# Designing a minibinder against a cyclase/dehydrase

The target is a cyclase/dehydrase, or possibly one domain of it: MDEVELSTVVYLPPAEVYEFLIDFPRYANYSKYLTEVRQHGDGSPGTEYDLQLEWWKLSYTARSEVTEVNPPQRIDWRLVKDIHARGHWRVEEVPEEAPDGEGTASRVYLHVGFDPDSASSSALDLPTFVSLGWVIEKVKPKIEEEAERIVERIVADLEGEPREVDLEVHRTPDSV

The starting design is a 63-residue minibinder: DDDDDDDDDRRRRVIALILRLAYIIVYRALRRGNKKAVRIALVLYQQLQALAALVEYDRRRRQ

Co-folded model of the target and the binder:
């Protein structure tokens, strides 16, 4: 019922975008908090991945499945263990948005849909004697400080030279 | 050239906005104190970081 959707333009051909996005094990190189990706399968539809997520004192192993692919335009995936969530990457060729003289541009969509009431609540791993409330209390000042600095940098960049930002937010979640 | 600098600045701003959105989603989930919301937020954070990485890859190619 709830969902997130956003898109942006990159100056890459669709096939290159697709090859970047389908390489799920590589995501551990991008994400500070994704410590390991274990692949079960050959990368074709039906392939599953264990995603080891660690955020400070929180630990969670998500399990995803690539459900369908339509190269170079679309990758469908879902979470299969505890959370009922589905998502996709979609790549649309948009040569009209390429800068003069470049000739290549793709719009990349990320969409995630999820049921906030979906089943199991027991899979979030916490150290012994640690509650979620305790975690929230300890990280709240750090998160607020970090968010403020990120917002300050964004505002400074925009005010210094106000420009159209090529990031479209189509859906924002209500339940998270 | 001025055009190259403008594109680089635009790419950096897009990356910053994506990461800001990712950070706010996790922050809101933690504020709610709901284990399901936190788990969903961590997955969204990871997906948004992948999108930001794609934009960074595009930016580096143009250097």

All structures and effects on binding described here are computed predictions, and none has been tested experimentally.

## The far end of helix 2

The first variant, Y57Q/R62L, ranks far lower than the starting design. The binder's Y57 lies against the target's L12, E16 and F20 and hydrogen-bonds to E16, while its R62 forms a salt bridge with the target's E102. The variant has no reliable modeled position on the target. Giving up an aromatic ring and a charge pair together may be too much, though their costs cannot be separated.

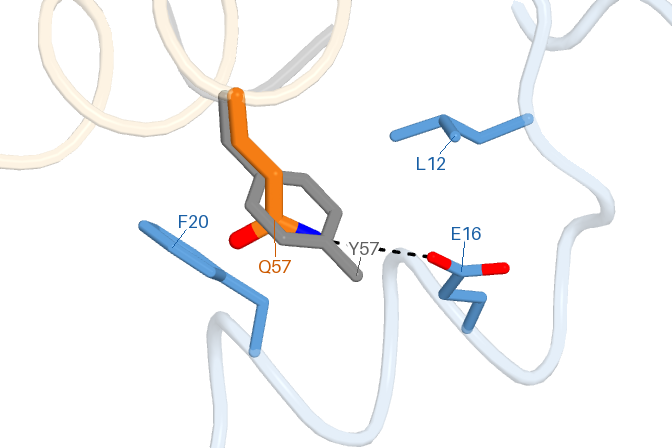
Y57Q beside the target's L12, E16 and F20, with the old side chain gray, the new one orange and target residues blue. In every panel, a dashed line is a polar contact in that particular model; the text follows the consensus of the predictions, so the two can differ.

A50Q/D58N is a better predicted binder and becomes the working design. Glutamine 50 keeps alanine's neighbors, the target's Y27 and W89, and asparagine 58 preserves a hydrogen bond to the backbone of the target's Y11. Farther away, the binder's R13 gains a salt bridge with the target's E161. Fuller packing at 50 or one less negative charge against an acidic target could each help.

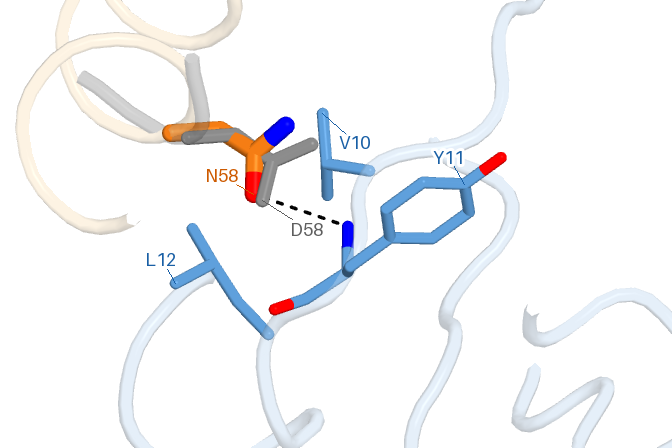
D58N with the target's V10, Y11 and L12.

## Helix 1 and the first half of helix 2

With V14I/L48K, the design ranks far lower and no longer settles into a dependable pose. The binder's V14 had rested against the target's D166, and its L48 against the target's L6. Putting a charged lysine in that greasy spot on helix 2 is a plausible culprit, but the larger side chain at 14 may contribute.

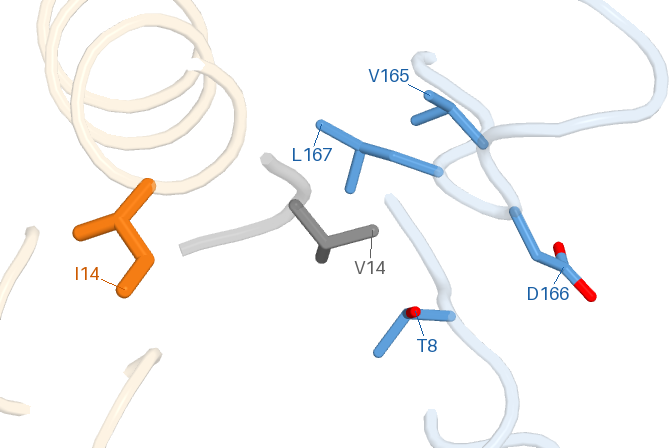
V14I laid onto the earlier design's pose, near the target's T8, V165, D166 and L167.

K35M/L42F is predicted to bind worse. Lysine 35 leans on the target's L132, whereas methionine only grazes that area. Phenylalanine 42 keeps leucine's contact with the target's W55 and also reaches L58, but the binder's Y45 loses touch with W55. The bigger ring may crowd the site, although these contacts do not settle the cause.

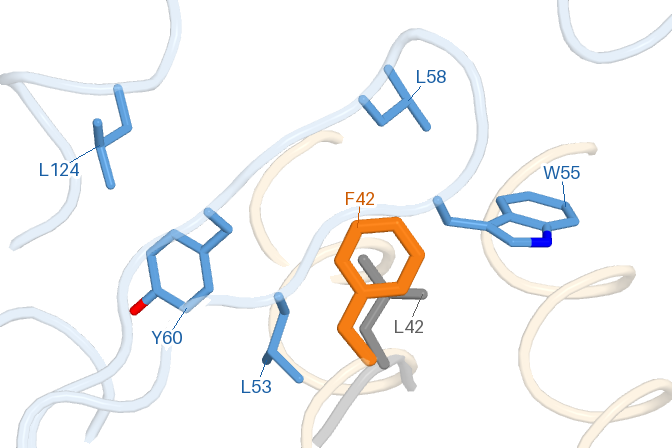
L42F among the target's L53, W55, L58, Y60 and L124.

L17R, in helix 1, also makes a poorer predicted binder. Leucine nestles among the target's I154, D157, V165 and L167. Arginine keeps only L167, adding a hydrogen bond to its backbone, and the binder's R13 loses its salt bridge. The new bond apparently cannot replace a leucine's fit in this mostly hydrophobic patch.

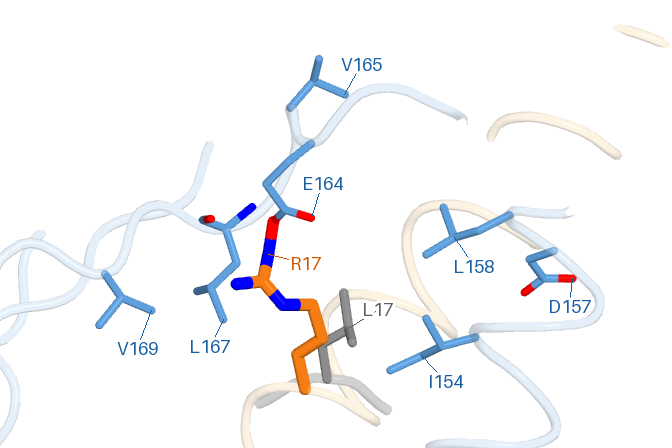
L17R with the target's I154, D157, V165 and L167.

A37V/R39M leaves the ranking about where it was, so neither mutation is kept. Valine 37 meets the target's V176 more fully than alanine does. Methionine 39 gives up arginine's salt bridge to the target's D82 and its hydrogen bond to the S122 backbone, but stays against Y60 and L124. Either those polar links matter little or the added packing offsets them.

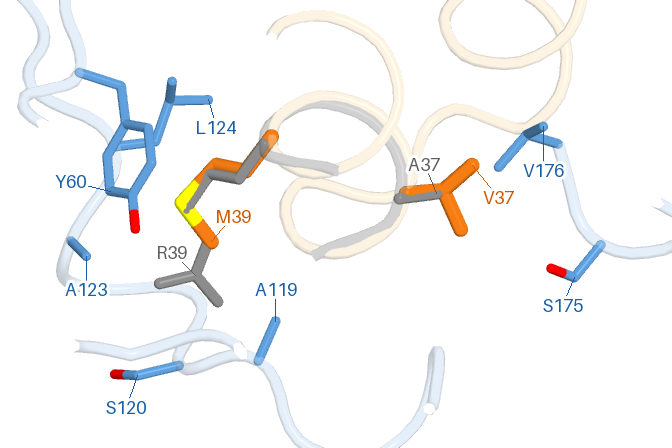
R39M and A37V near the target's Y60, A123, L124, S175 and V176.

R39Y alone is predicted to bind far worse. Tyrosine touches the target's Y60 and I83 but loses L124 along with arginine's polar links. Farther along helix 2, the binder's L51 comes away from the target's T8 and V108. Since methionine is tolerated without those links, the likelier problem is a broad, rigid ring that changes how the helix sits.

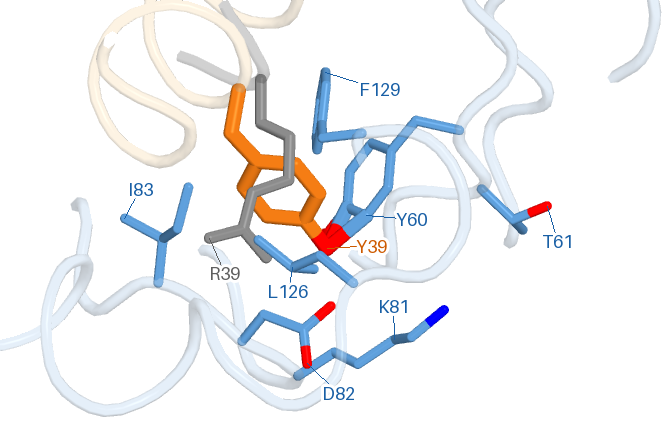
R39Y beside the target's Y60, D82 and I83.

V14T ranks higher and joins the working design. Threonine is about the size of valine, but its hydroxyl can form hydrogen bonds, and simple contact with the target's D166 becomes a bond to that residue's backbone. Next door, the binder's R13 gains one to the backbone of the target's E164. This stretch of target seems to reward a small polar partner.

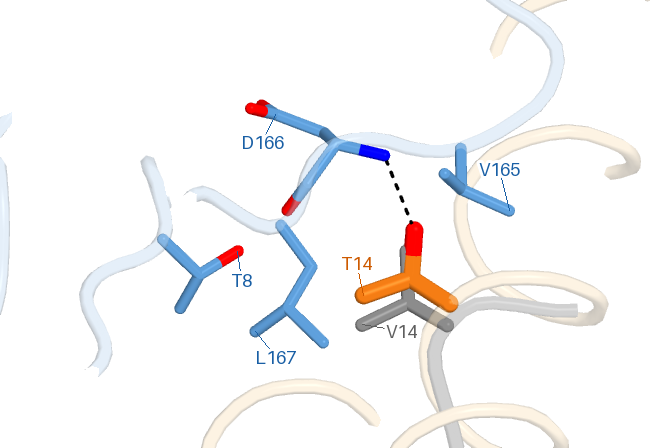
V14T with the target's T8, V165, D166 and L167.

## The central helix faces and the target's tail

Q50I makes little difference to predicted binding, and glutamine stays. Isoleucine keeps the contacts with the target's Y27 and W89 and adds Y30. This aromatic pocket appears to accept either a polar or a nonpolar side chain of moderate size.

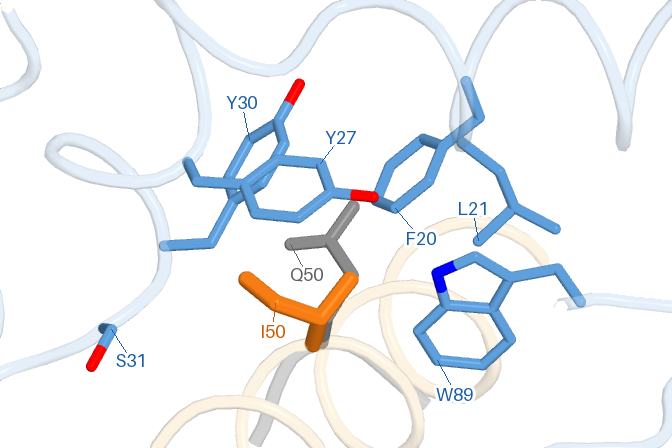
Q50I among the target's F20, Y27, Y30 and W89.

A37K/L44I is predicted to bind better, and both mutations are carried forward. Lysine 37 lies along S175 and V176 at the target's C-terminus, which alanine scarcely reaches. Isoleucine 44 stays against the target's V4 and F114 while letting go of V112. Helix 1 also makes new contacts with the target's Y33, W55 and L58. Lysine's length and charge may suit the acidic tail, but neither mutation is tested alone.

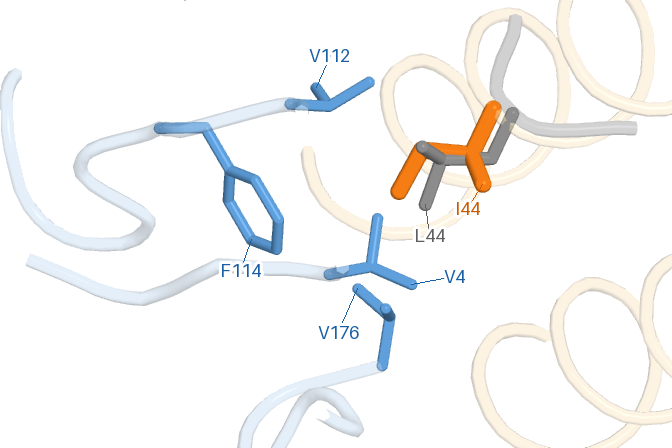
L44I with the target's V4, V112, F114 and V176.

R20Y/K36R ranks lower than this new working design. Arginine 20 stretches across the target's I150, R153 and I154. Tyrosine removes the like-charge pairing with R153 but touches only A147 and I150, and the binder's L21 and I24 lose contacts too. Arginine 36 gains a hydrogen bond to the backbone of the target's S118. Lost packing along helix 1 may outweigh both apparent benefits.

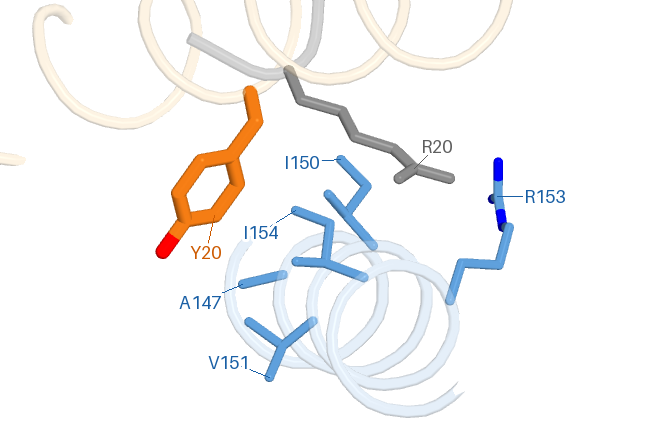
R20Y near the target's A147, I150, R153 and I154.

The ranking holds about steady with R11L/V38I, which is not adopted. Both original residues only brush the target. Leucine 11 now rests on the target's Y11, and isoleucine 38 reaches its L124 and L132. Extra hydrophobic contact at these edges seems to add little, or is balanced by small losses elsewhere.

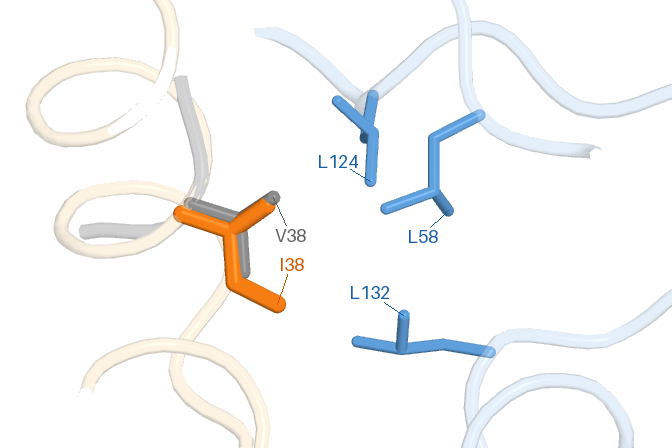
V38I with the target's L58, L124 and L132.

## Around the target's I154 and W89

L17Q/Q47P is a far poorer predicted binder. Glutamine 17 retains the target's L167 but loses I154 and V165, much as arginine did. Proline 47 keeps the target's L110 while giving up contact with W77 and a hydrogen bond to W89. Proline also lacks the backbone NH needed in the middle of a helix, so both mutations are plausible liabilities.

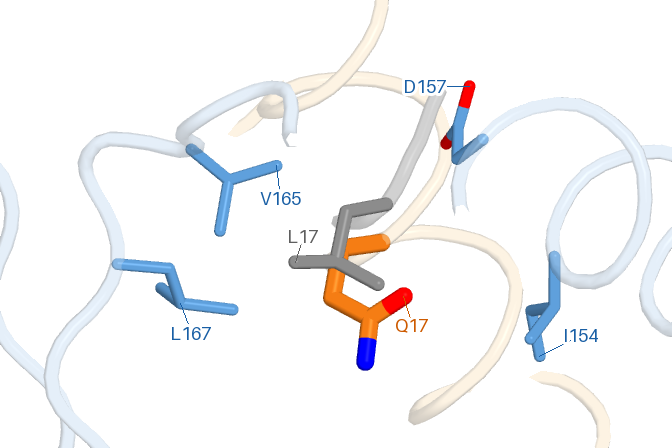
L17Q beside the target's I154, D157, V165 and L167.

Q47Y/N58I ranks far lower as well. Tyrosine 47 contacts the target's W77, W89 and L110, but glutamine's hydrogen bond to W89 is gone. Isoleucine 58 stays beside the target's V10 and L12 and loses the bond to the Y11 backbone. Both positions keep their neighbors, which suggests that packing alone cannot stand in for well-placed polar groups.

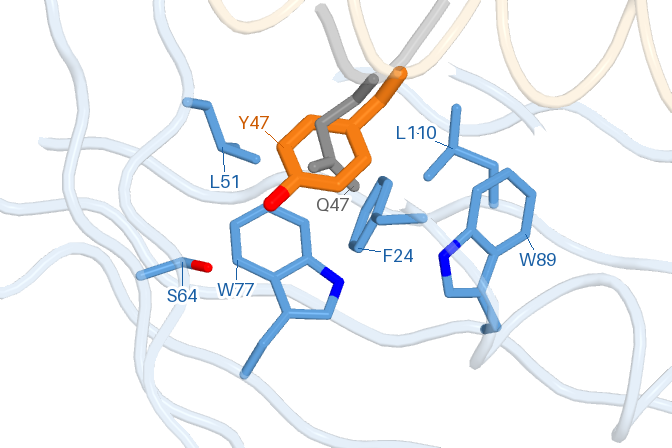
Q47Y among the target's F24, W77, W89 and L110.

Predicted binding is far worse with Y27R/R28F. The binder's Y27 spans the target's I143, E144 and A147, whereas arginine touches only I143. Phenylalanine 28 remains against the target's V176 but cannot make arginine's hydrogen bonds to the backbone of P173 and V176. The original arrangement, with a ring facing the target's helix and a hydrogen-bond donor facing its tail, looks like the better match.

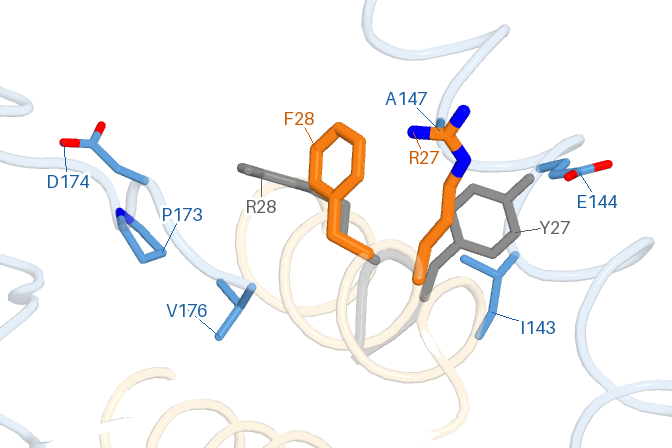
Y27R and R28F with the target's I143, E144, A147, P173 and V176.

## The turn between the helices and its flanks

I25K/K36R ranks far lower. Lysine 25 keeps isoleucine's contact with the target's V176 and adds a hydrogen bond to its backbone, while arginine 36 bonds to the backbone of the target's P116. However, the binder shifts, and its R10 and R13 lose their packing against the target's E164. The new bonds may come at the price of a poorer overall fit. Both variants containing K36R rank lower, though each includes another mutation.

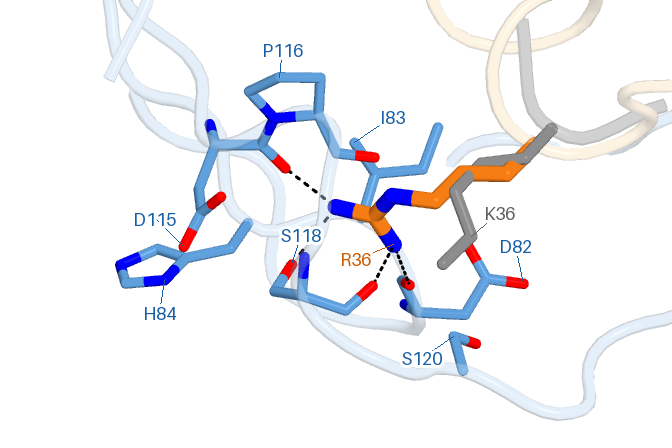
K36R near the target's D115, P116, S118 and S120.

R32K/R39I is predicted to bind about as well as the working design and is set aside. Lysine 32 keeps arginine's hydrogen bond to the backbone of the target's S175 but drops the one to D174. At 39, arginine now contacts just the target's Y60, and isoleucine adds I83 and L124. Like the methionine variant, this suggests that 39 can do without a charge if its side chain fits.

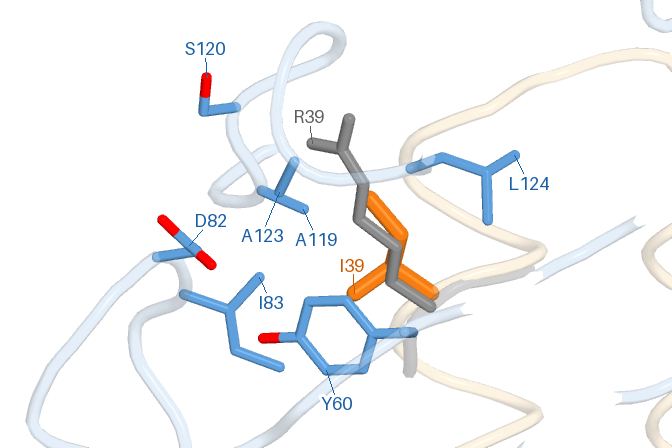
R39I with the target's Y60, D82, I83 and L124.

## The inward faces of the two helices

I24F/I40E is predicted to bind far worse. Phenylalanine 24 adds the target's I154 to isoleucine's contacts with I150 and V151, but the binder's L21 loses I154. Isoleucine 40 had sat against the target's I83 and F114. Glutamate keeps only F114 and brings a negative charge close to the target's D2. That mismatch is a likely cost, possibly compounded by crowding at 24.

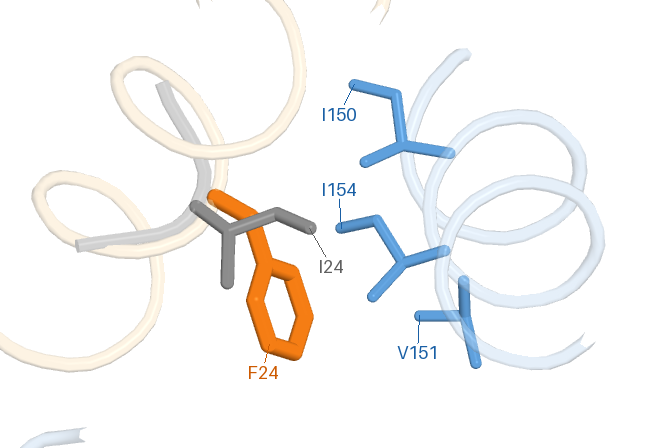
I24F against the target's I150, V151 and I154.

K37M/Q47V is a poorer predicted binder. Methionine 37 keeps the target's V176 and trades S175 for P116, while removing a positive charge from beside the tail. Valine 47 still touches the target's W77 and L110 but cannot hydrogen-bond to W89. Every replacement of Q47 loses this bond and ranks lower, which points to its value, although a second mutation is always present.

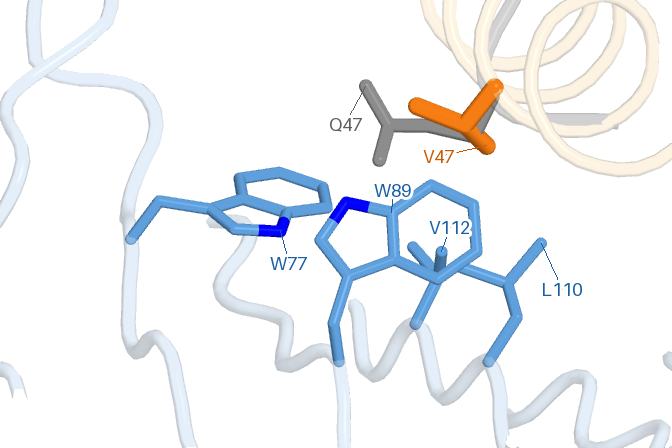
Q47V with the target's W77, W89, L110 and V112.

## What this target wants

The best design carries V14T, A37K, L44I, A50Q and D58N. It ranks far higher than the start and has a confidently predicted interface.

Its sequence is: DDDDDDDDDRRRRTIALILRLAYIIVYRALRRGNKKKVRIALVIYQQLQQLAALVEYNRRRRQ

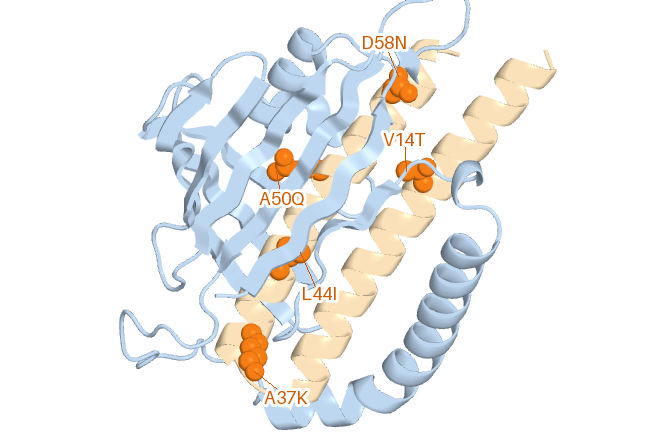
The final complex, with the target pale blue, the binder pale orange and side chains that differ from the start shown as orange spheres.

The predictions favor a hydrophobic core with medium-sized aliphatic side chains. On binder helix 1, L17 and I24 cover the target's I150, V151, I154 and L167. On helix 2, I40, I44 and L48 meet the target's V4, L6, I83, L110 and F114. The binder's tyrosines at 27 and 57 also appear worth keeping, facing the target's I143 and F20 respectively.

Around that core, the models favor specific hydrogen bonds. The clearest case is threonine at binder position 14, bonding to the backbone of the target's D166. Paired mutations give more tentative support to Q47 for the target's W89, N58 for its Y11 backbone, and R28 and K37 along its tail. Binder position 50 accepts glutamine or isoleucine, and 39 appears to accept arginine, methionine or isoleucine.

The predictions argue most directly against arginine at binder position 17 and tyrosine at 39. They also suggest avoiding charges at 25, 40 and 48, proline within helix 2, and bulky rings at 20, 24, 42 and 47. On this target, an added contact is a poor reason to choose a mutation if it displaces existing packing or removes a well-placed hydrogen bond.